Q: What surface of the target, cytochrome c from a Bryobacteraceae bacterium, does this minibinder cover?

Target: MTQIRLLTLLLSLVVRASAEHDLQMVAWMKTINQSIDSLREMEKKTGPKAVALAERLGAAYEEMIGYWRQHGAPDAVKVSADGKAAAIVLAAAAYRGEEAQAAESIQKIGATCRPCHAAWRETTSTGKHRVKQRELK

Starting binder: MTREEYLEKHLSEEGKKTYYDFREKLQKKYYLESEDPSEETFEKADELEDKLEKAYFKYVESGGKNKKAKAEFDRLLKELNKN

Computed backbone of the complex, before any changes:
């Protein structure tokens, strides 16, 4: 096997991993955005609907933590862990009817988006968002 | 099954309160209010979280009869509550 053929095989594996990367991240971001938007539109930030939305948020962040750990991105792990933590506090507050704490937690979740997007998001020529190809670890 | 559906199926209201209380405390202590927000701390916190949930659910699913699971949960809860 020549050096060129080996390099071509390695490059195709990198491209394939990046494509799966984008699809998973888009799905998680969609879940988070839809859940946060729903919470922001609710008159009361507590009760069973708020608890369910908070649990969806926590599950998405937990999956993202695993993803970023596997890819060696400690900055993204920390942002995802903070998001999960805020979602769990939100679920507790929503269960207990504590509106002020729930509203604060929603704001904290919303604040996690920008740092990760700046570090890891890029926009394609078709206007879609994807994960930057910084480093595969 | 969603986590909310699982909790509703297996936990009384008092059980849900206990569940949300220890989860909230863990996230506050190790993530949101942590003095050492390192990857090492997060990994230890994830391990503690998993052990707490597993012990608690084993106890609850047994209808309070699994005394080993209760003892493990109480031990882990003391660790979480330690200053």
């Amino acid at each position: 096997m020549t050096q060129i053929r080996l390099l071509t095989l390695l490059l195709s594996l990198v491209v394939r991993a990046s494509a799966e990367h984008d699809l998973q991240m888009v799905a998680w971001m969609k879940t988070i955005n839809q859940s946060i938007d729903s919470l922001r539109e609710m008159e009361k930030k507590t009760g069973p609907k708020a608890v369910a939305l908070a649990e969806r948020l926590g599950a998405a962040y937990e999956e993202m933590i695993g993803y970023w750990r596997q890819h060696g991105a400690p900055d993204a792990v920390k942002v995802s862990a903070d998001g999960k933590a805020a979602a769990i506090v939100l679920a507790a507050a929503a269960y207990r009817g504590e509106e002020a704490q729930a509203a604060e937690s929603i704001q904290k979740i919303g604040a996690t988006c920008r740092p990760c997007h700046a570090a890891w998001r890029e926009t394609t020529s078709t206007g879609k968002h994807r994960v930057k190809q910084r480093e595969l670890k | 099954m969603t986590r909310e559906e699982y909790l509703e199926k297996h936990l009384s209201e008092e059980g849900k309160k206990t569940y949300y209380d220890f989860r909230e405390k863990l996230q506050k202590k190790y993530y949101l209010e942590s003095e050492d927000p390192s990857e090492e701390t997060f990994e230890k916190a994830d391990e503690l979280e998993d052990k707490l949930e597993k012990a608690y659910f084993k106890y609850v699913e047994s209808g309070g009869k699994n005394k080993k699971a209760k003892a493990e949960f109480d031990r882990l809860l003391k660790e979480l509550n330690k200053n």

A: It covers a helical face where alanines, Ile88, Val89 and Tyr95 lie among charged residues such as Glu55, Lys84 and Arg96. The binder's second helix runs along it, flanked by the first and third. All structures and binding effects here, however plausible, are computed rather than measured.

Q: Does Tyr20→Phe make the binder bind better?

A: Yes, predicted binding goes up. This second-helix ring still rests on the target's Ala91, Ala92 and Tyr95, and now reaches Val51 too. Losing the hydroxyl probably suits that nonpolar patch. This becomes the working design.

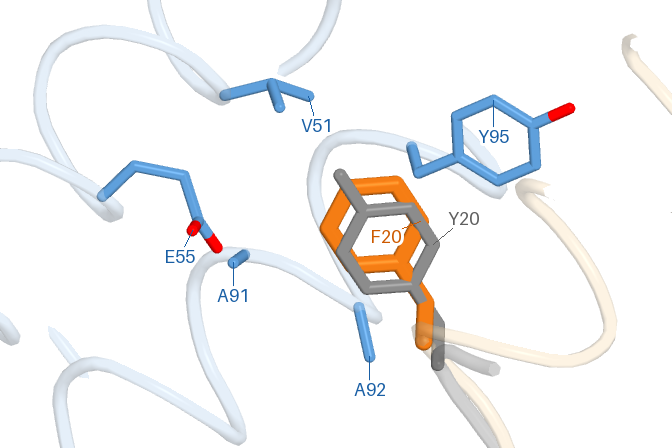
Tyr20→Phe beside target Val51, Glu55, Ala91, Ala92 and Tyr95, with the old side chain gray, the new one orange and target residues blue. In every panel, a dashed line is a polar contact in that particular model; some don't hold up in repeat predictions, and the text doesn't count them.

Q: Should Leu77→Ile go into affinity maturation?

A: It is optional; predicted binding seems unaffected. Neither side chain makes steady target contact from the binder's fourth helix, so leucine stays.

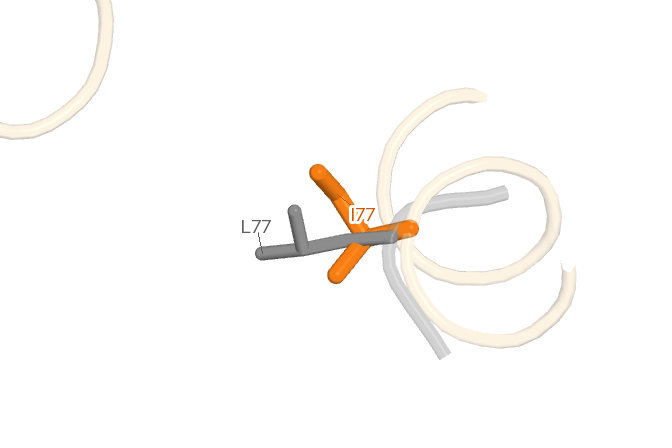
Leu77→Ile, with no target residue close enough to draw.

Q: Is Arg75→Lys an improvement on the working design?

A: No, they are predicted to be roughly equal. This fourth-helix substitution keeps the positive charge, and neither residue engages the target. Arginine stays.

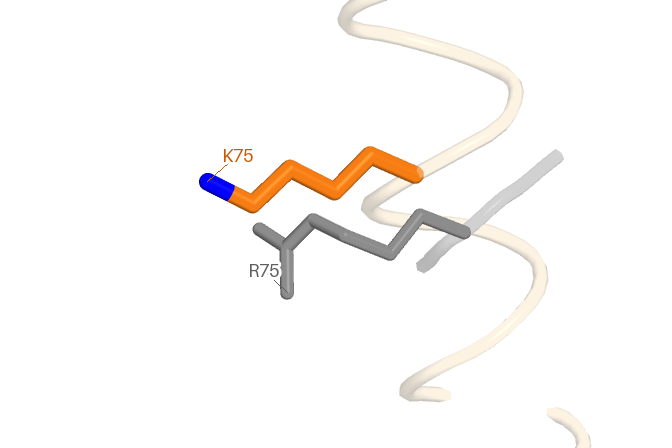
Arg75→Lys, with no target residue within drawing range.

Q: Does Arg23→Ala/Gln27→Tyr/Leu77→Ile strengthen binding?

A: No, predicted binding is far worse, with no reliable bound arrangement. In the working design, second-helix Arg23 and Gln27 cover the target's Ile88, and Gln27 also meets Ala85. Leu77→Ile is harmless alone, which points toward the other substitutions without separating them.

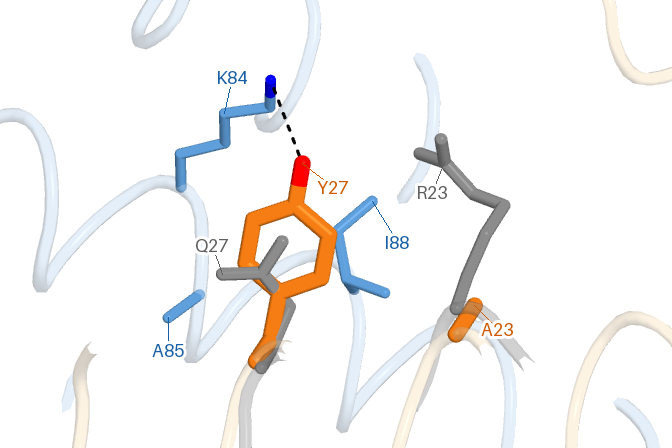
Gln27→Tyr and Arg23→Ala near target Lys84, Ala85 and Ile88.

Q: Should Lys28→Leu be carried forward?

A: There is no need; modelled binding holds steady. Both second-helix side chains lie against the target's Val89, and lysine's carbon chain apparently serves as well as leucine.

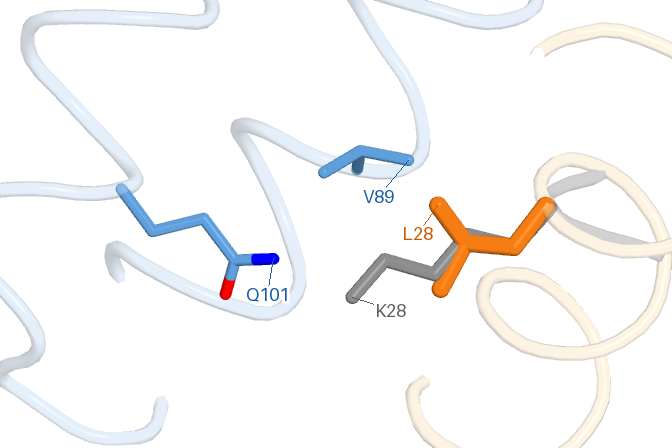
Lys28→Leu near target Val89 and Gln101.

Q: Does Lys44→Asn improve on the working design?

A: No, the prediction is about level. This third-helix position has no lasting target contact with either residue, so lysine remains.

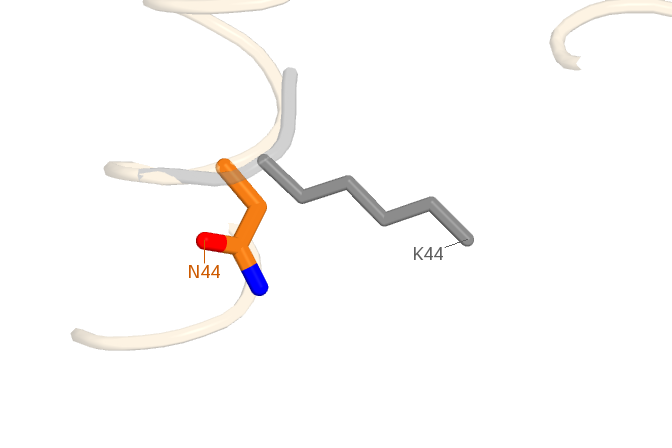
Lys44→Asn, with no target residue near enough to show.

Q: Does Phe20→Leu give tighter binding?

A: No, it is predicted to bind worse. Leucine keeps the target's Ala91, Ala92 and Tyr95 but loses Val51, suggesting that it is too small to span the patch. Phenylalanine stays.

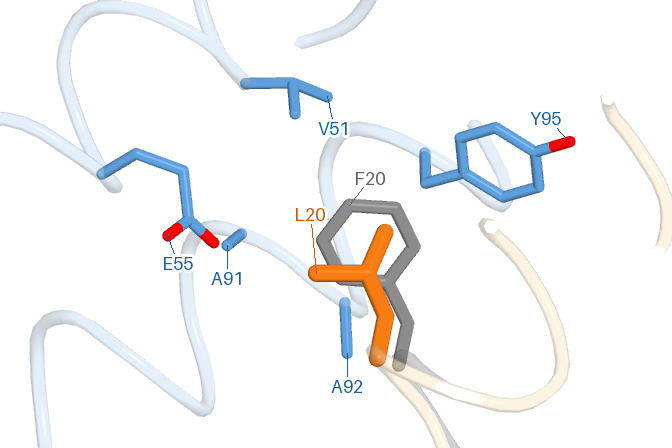
Phe20→Leu among target Val51, Glu55, Ala91, Ala92 and Tyr95.

Q: Should Phe20→Tyr/Asp21→Gln/Leu32→Phe go into maturation?

A: No, it seems to undermine predicted binding. On the binder's second helix, Tyr20 hydrogen-bonds to the target's Glu55 but loses Val51, and neutral Gln21 gives up the salt bridge to target Arg96. Binder Phe32 extends from the target's Ala85 to Ala86, Val89 and Lys108, without rescuing the combination. Tyrosine at 20 is already the less favored choice, while the other substitutions' shares are unclear.

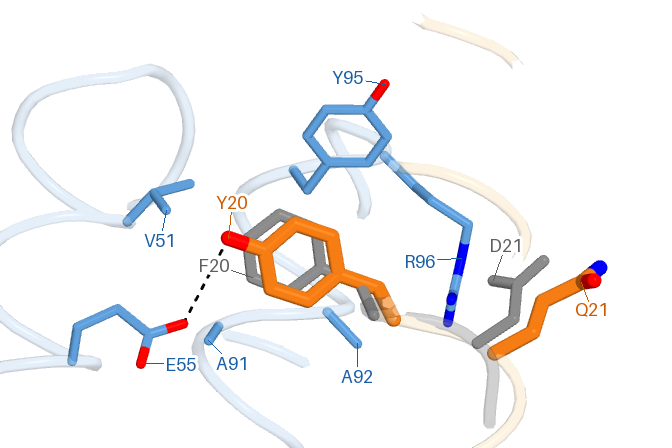
Phe20→Tyr and Asp21→Gln near target Val51, Glu55, Ala91, Ala92, Tyr95 and Arg96.

Q: Is Glu13→Val/Gln27→Phe/Leu32→His an improvement?

A: No, it is a predicted step backward. Binder Val13 keeps a backbone hydrogen bond to the target's Tyr95 but loses glutamate's additional one, and His32 lets go of target Ala85. Binder Phe27 adds the target's Lys84 to Ala85 and Ile88. The losses may outweigh that gain, though no substitution is isolated.

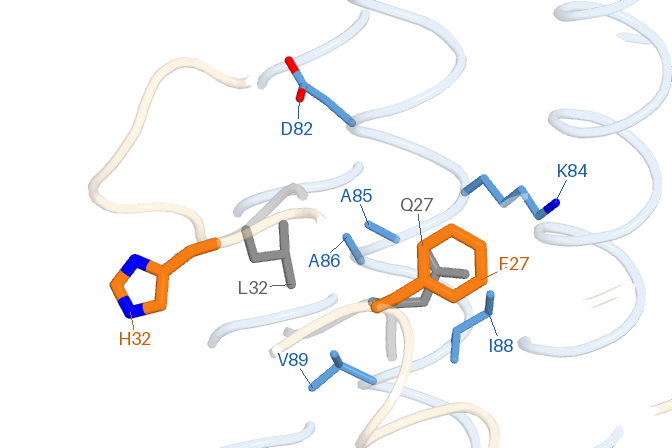
Gln27→Phe and Leu32→His near target Lys84, Ala85, Ile88 and Val89.

Q: Does Glu4→Lys/Gln27→Tyr/Phe42→Tyr make it bind better?

A: Yes, computed binding rises. On the binder's third helix, Phe42 has no steady contact, whereas Tyr42 settles against the target's Ile65, Ala81 and Lys84 and hydrogen-bonds to that lysine. Binder Tyr27 also hydrogen-bonds to Lys84 while still covering Ala85 and Ile88. First-helix Lys4 stays on the target's Ala52 but forfeits a salt bridge to Arg56.

Tyrosine plausibly suits this region because its ring covers nonpolar surface while its hydroxyl meets lysine's charged tip. The credit belongs to the group, and all three enter the working design.

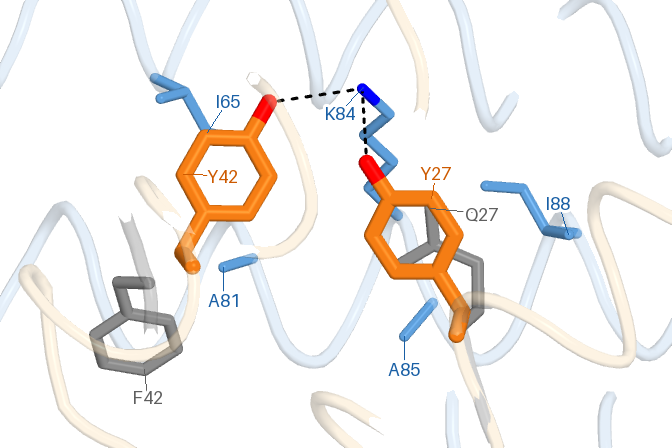
Gln27→Tyr and Phe42→Tyr beside target Ile65, Ala81, Lys84, Ala85 and Ile88.

Q: Should Tyr42→Arg be taken forward?

A: No, it weakens predicted binding greatly. Arginine touches only the target's Lys78, abandoning Ile65, Ala81 and Lys84, and binder salt bridges to target Glu55 and Glu62 also disappear. A flexible cation probably replaces the ring poorly among these positively charged target residues.

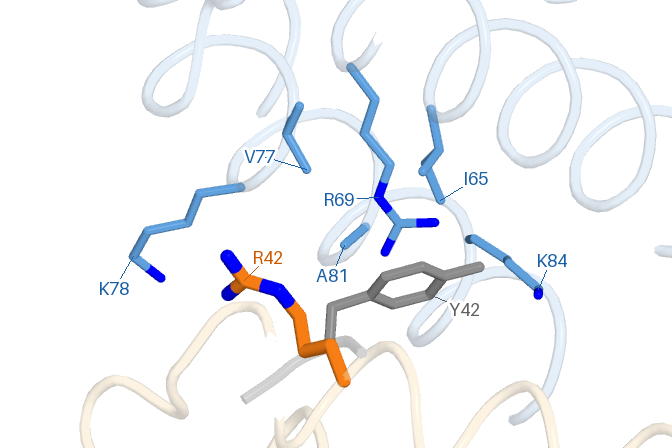
Tyr42→Arg near target Ile65, Arg69, Lys78, Ala81 and Lys84.

Q: Does Phe20→Glu/Arg23→Asn/Glu43→Asp improve on the working design?

A: No, it is a large predicted setback, and the binder finds no dependable placement. In the working design, Phe20 fills its nonpolar patch, Arg23 pairs with target Glu55, and third-helix Glu43 pairs with target Arg69. Putting a negative charge on that patch beside Glu55 is probably costly, but shortening the other side chains could also contribute.

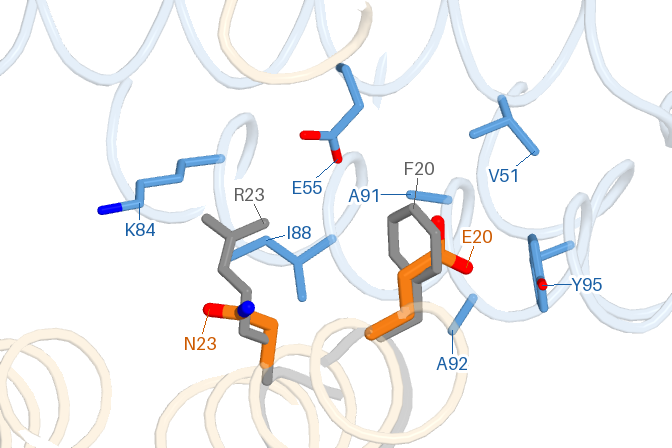
Phe20→Glu and Arg23→Asn laid onto the earlier design's pose, near target Val51, Glu55, Ile88 and Tyr95.

Q: Does Glu24→Lys/Tyr31→Ile/Glu39→Ser raise affinity?

A: No, predicted affinity falls sharply and the binder sits differently. The substitutions remove Glu24's salt bridge to target Arg96, second-helix Tyr31's hold around target Asp82, and loop residue Glu39's contact with target Pro74 and Val77. Ile31 instead meets the target's Pro48, while Lys24 and Ser39 merely graze its Tyr95 and Lys49. Charge reversal beside Arg96 and loss of the ring are both plausible causes.

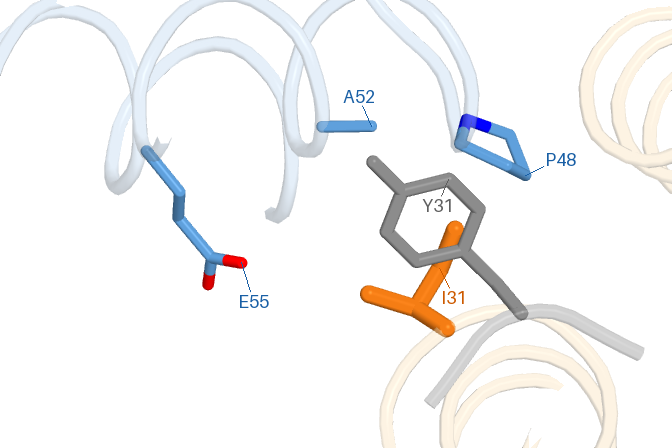
Tyr31→Ile, with the old binder laid onto the new pose, near target Pro48, Ala52 and Glu55.

Q: Should Tyr27→Phe go into maturation?

A: It is optional; expected binding is about the same. Phenylalanine loses the hydrogen bond to target Lys84 but lies against that residue, Ala85 and Ile88. Binder Tyr31 picks up a hydrogen bond to Lys84, perhaps compensating. The hydroxyl at 27 looks dispensable, though tyrosine stays.

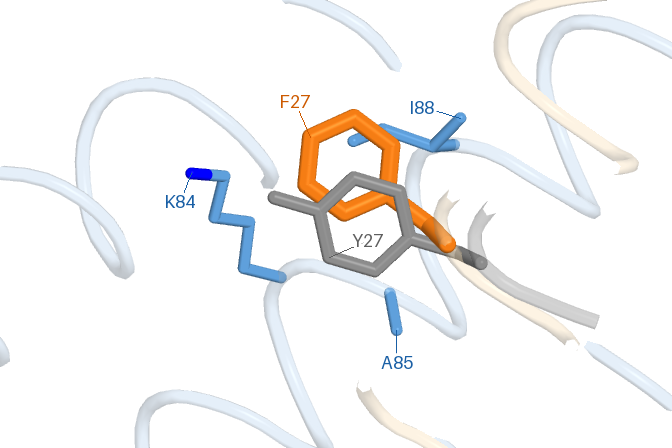
Tyr27→Phe beside target Lys84, Ala85 and Ile88.

Q: Is Tyr31→Pro an improvement?

A: No, it is predicted to be much worse, with no convincing complex. Tyr31 covers the target's Ala81, Asp82 and Ala85, and hydrogen-bonds to Asp82 and the backbone of Lys78. Proline cannot reproduce this and may also distort the binder's helix, so lost contacts need not be the whole explanation.

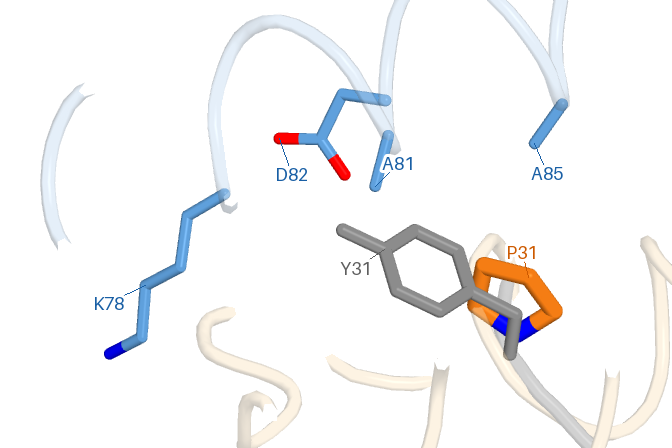
Tyr31→Pro near target Lys78, Ala81, Asp82 and Ala85.

Q: Does Glu13→Gln make the binder bind better?

A: No, predicted binding stays about the same. Glutamine preserves glutamate's hydrogen bonding to the target's Tyr95, suggesting that this second-helix position does not need a charge. Glutamate stays.

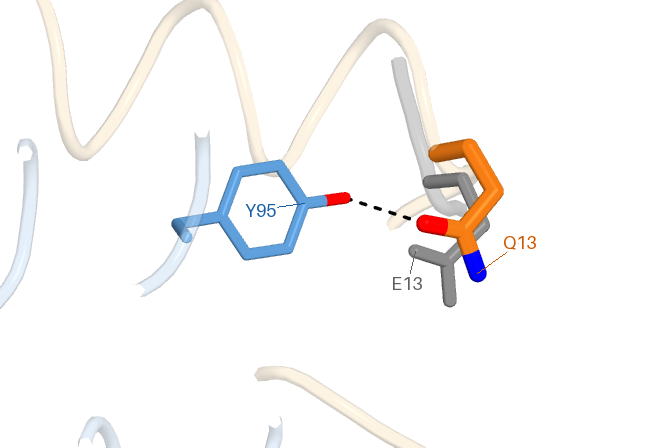
Glu13→Gln beside target Tyr95.

Q: Should Lys17→Phe/Tyr31→Glu/Glu43→Ala be carried forward?

A: No, it badly undermines predicted binding, leaving no trustworthy pose. Binder Lys17 otherwise leans on the target's Tyr95, and Glu43 pairs with its Arg69. Alanine cannot form that salt bridge, and Glu31 would put a negative charge near target Asp82. Either could hurt, and Phe17's effect is unknown.

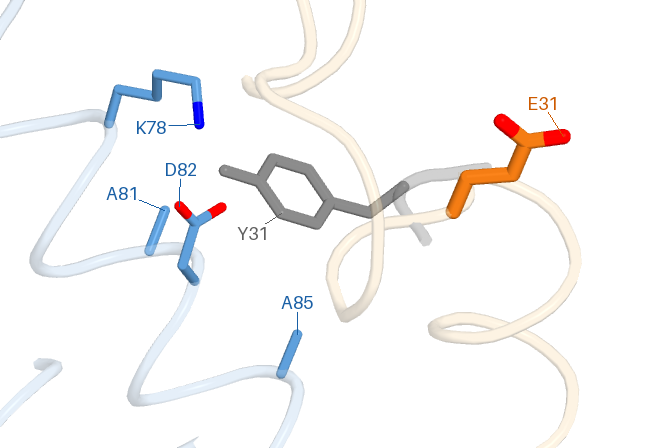
Tyr31→Glu laid onto the earlier design's pose, near target Lys78, Ala81, Asp82 and Ala85.

Q: Which design is best overall?

A: The working design, Glu4→Lys/Tyr20→Phe/Gln27→Tyr/Phe42→Tyr, is predicted to bind far better than the start, with a confidently modelled interface.

Its sequence: MTRKEYLEKHLSEEGKKTYFDFREKLYKKYYLESEDPSEETYEKADELEDKLEKAYFKYVESGGKNKKAKAEFDRLLKELNKN

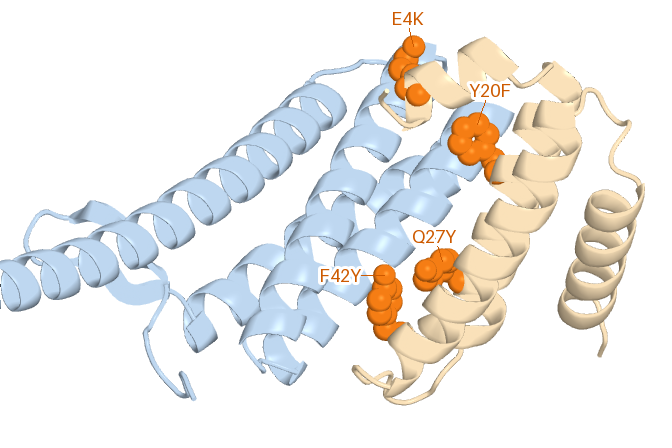
The whole final complex, with the target pale blue, the binder pale orange and side chains that differ from the start as orange spheres.

Q: What does this target want from a binder?

A: The predictions favor aromatic rings along its nonpolar surface. At binder position 20, phenylalanine reaches from the target's Val51 to Tyr95 and outperforms leucine and tyrosine. At 27, tyrosine or phenylalanine covers target Ala85 and Ile88. Tyrosines at 31 and 42 combine packing with hydrogen bonds to target Asp82 and Lys84, respectively.

Around these rings, the favored design has complementary charges: binder Arg23 for target Glu55, Asp21 and Glu24 for Arg96, and Glu43 for Arg69. Their individual worth is uncertain because they change only in groups. Binder position 13 accepts glutamate or glutamine and 28 lysine or leucine, while the substitutions at 44, 75 and 77 bring no predicted gain.

The predictions argue against arginine at 42, proline at 31, and combinations that strip away the rings at 20 or 31 together with the binder's salt bridges.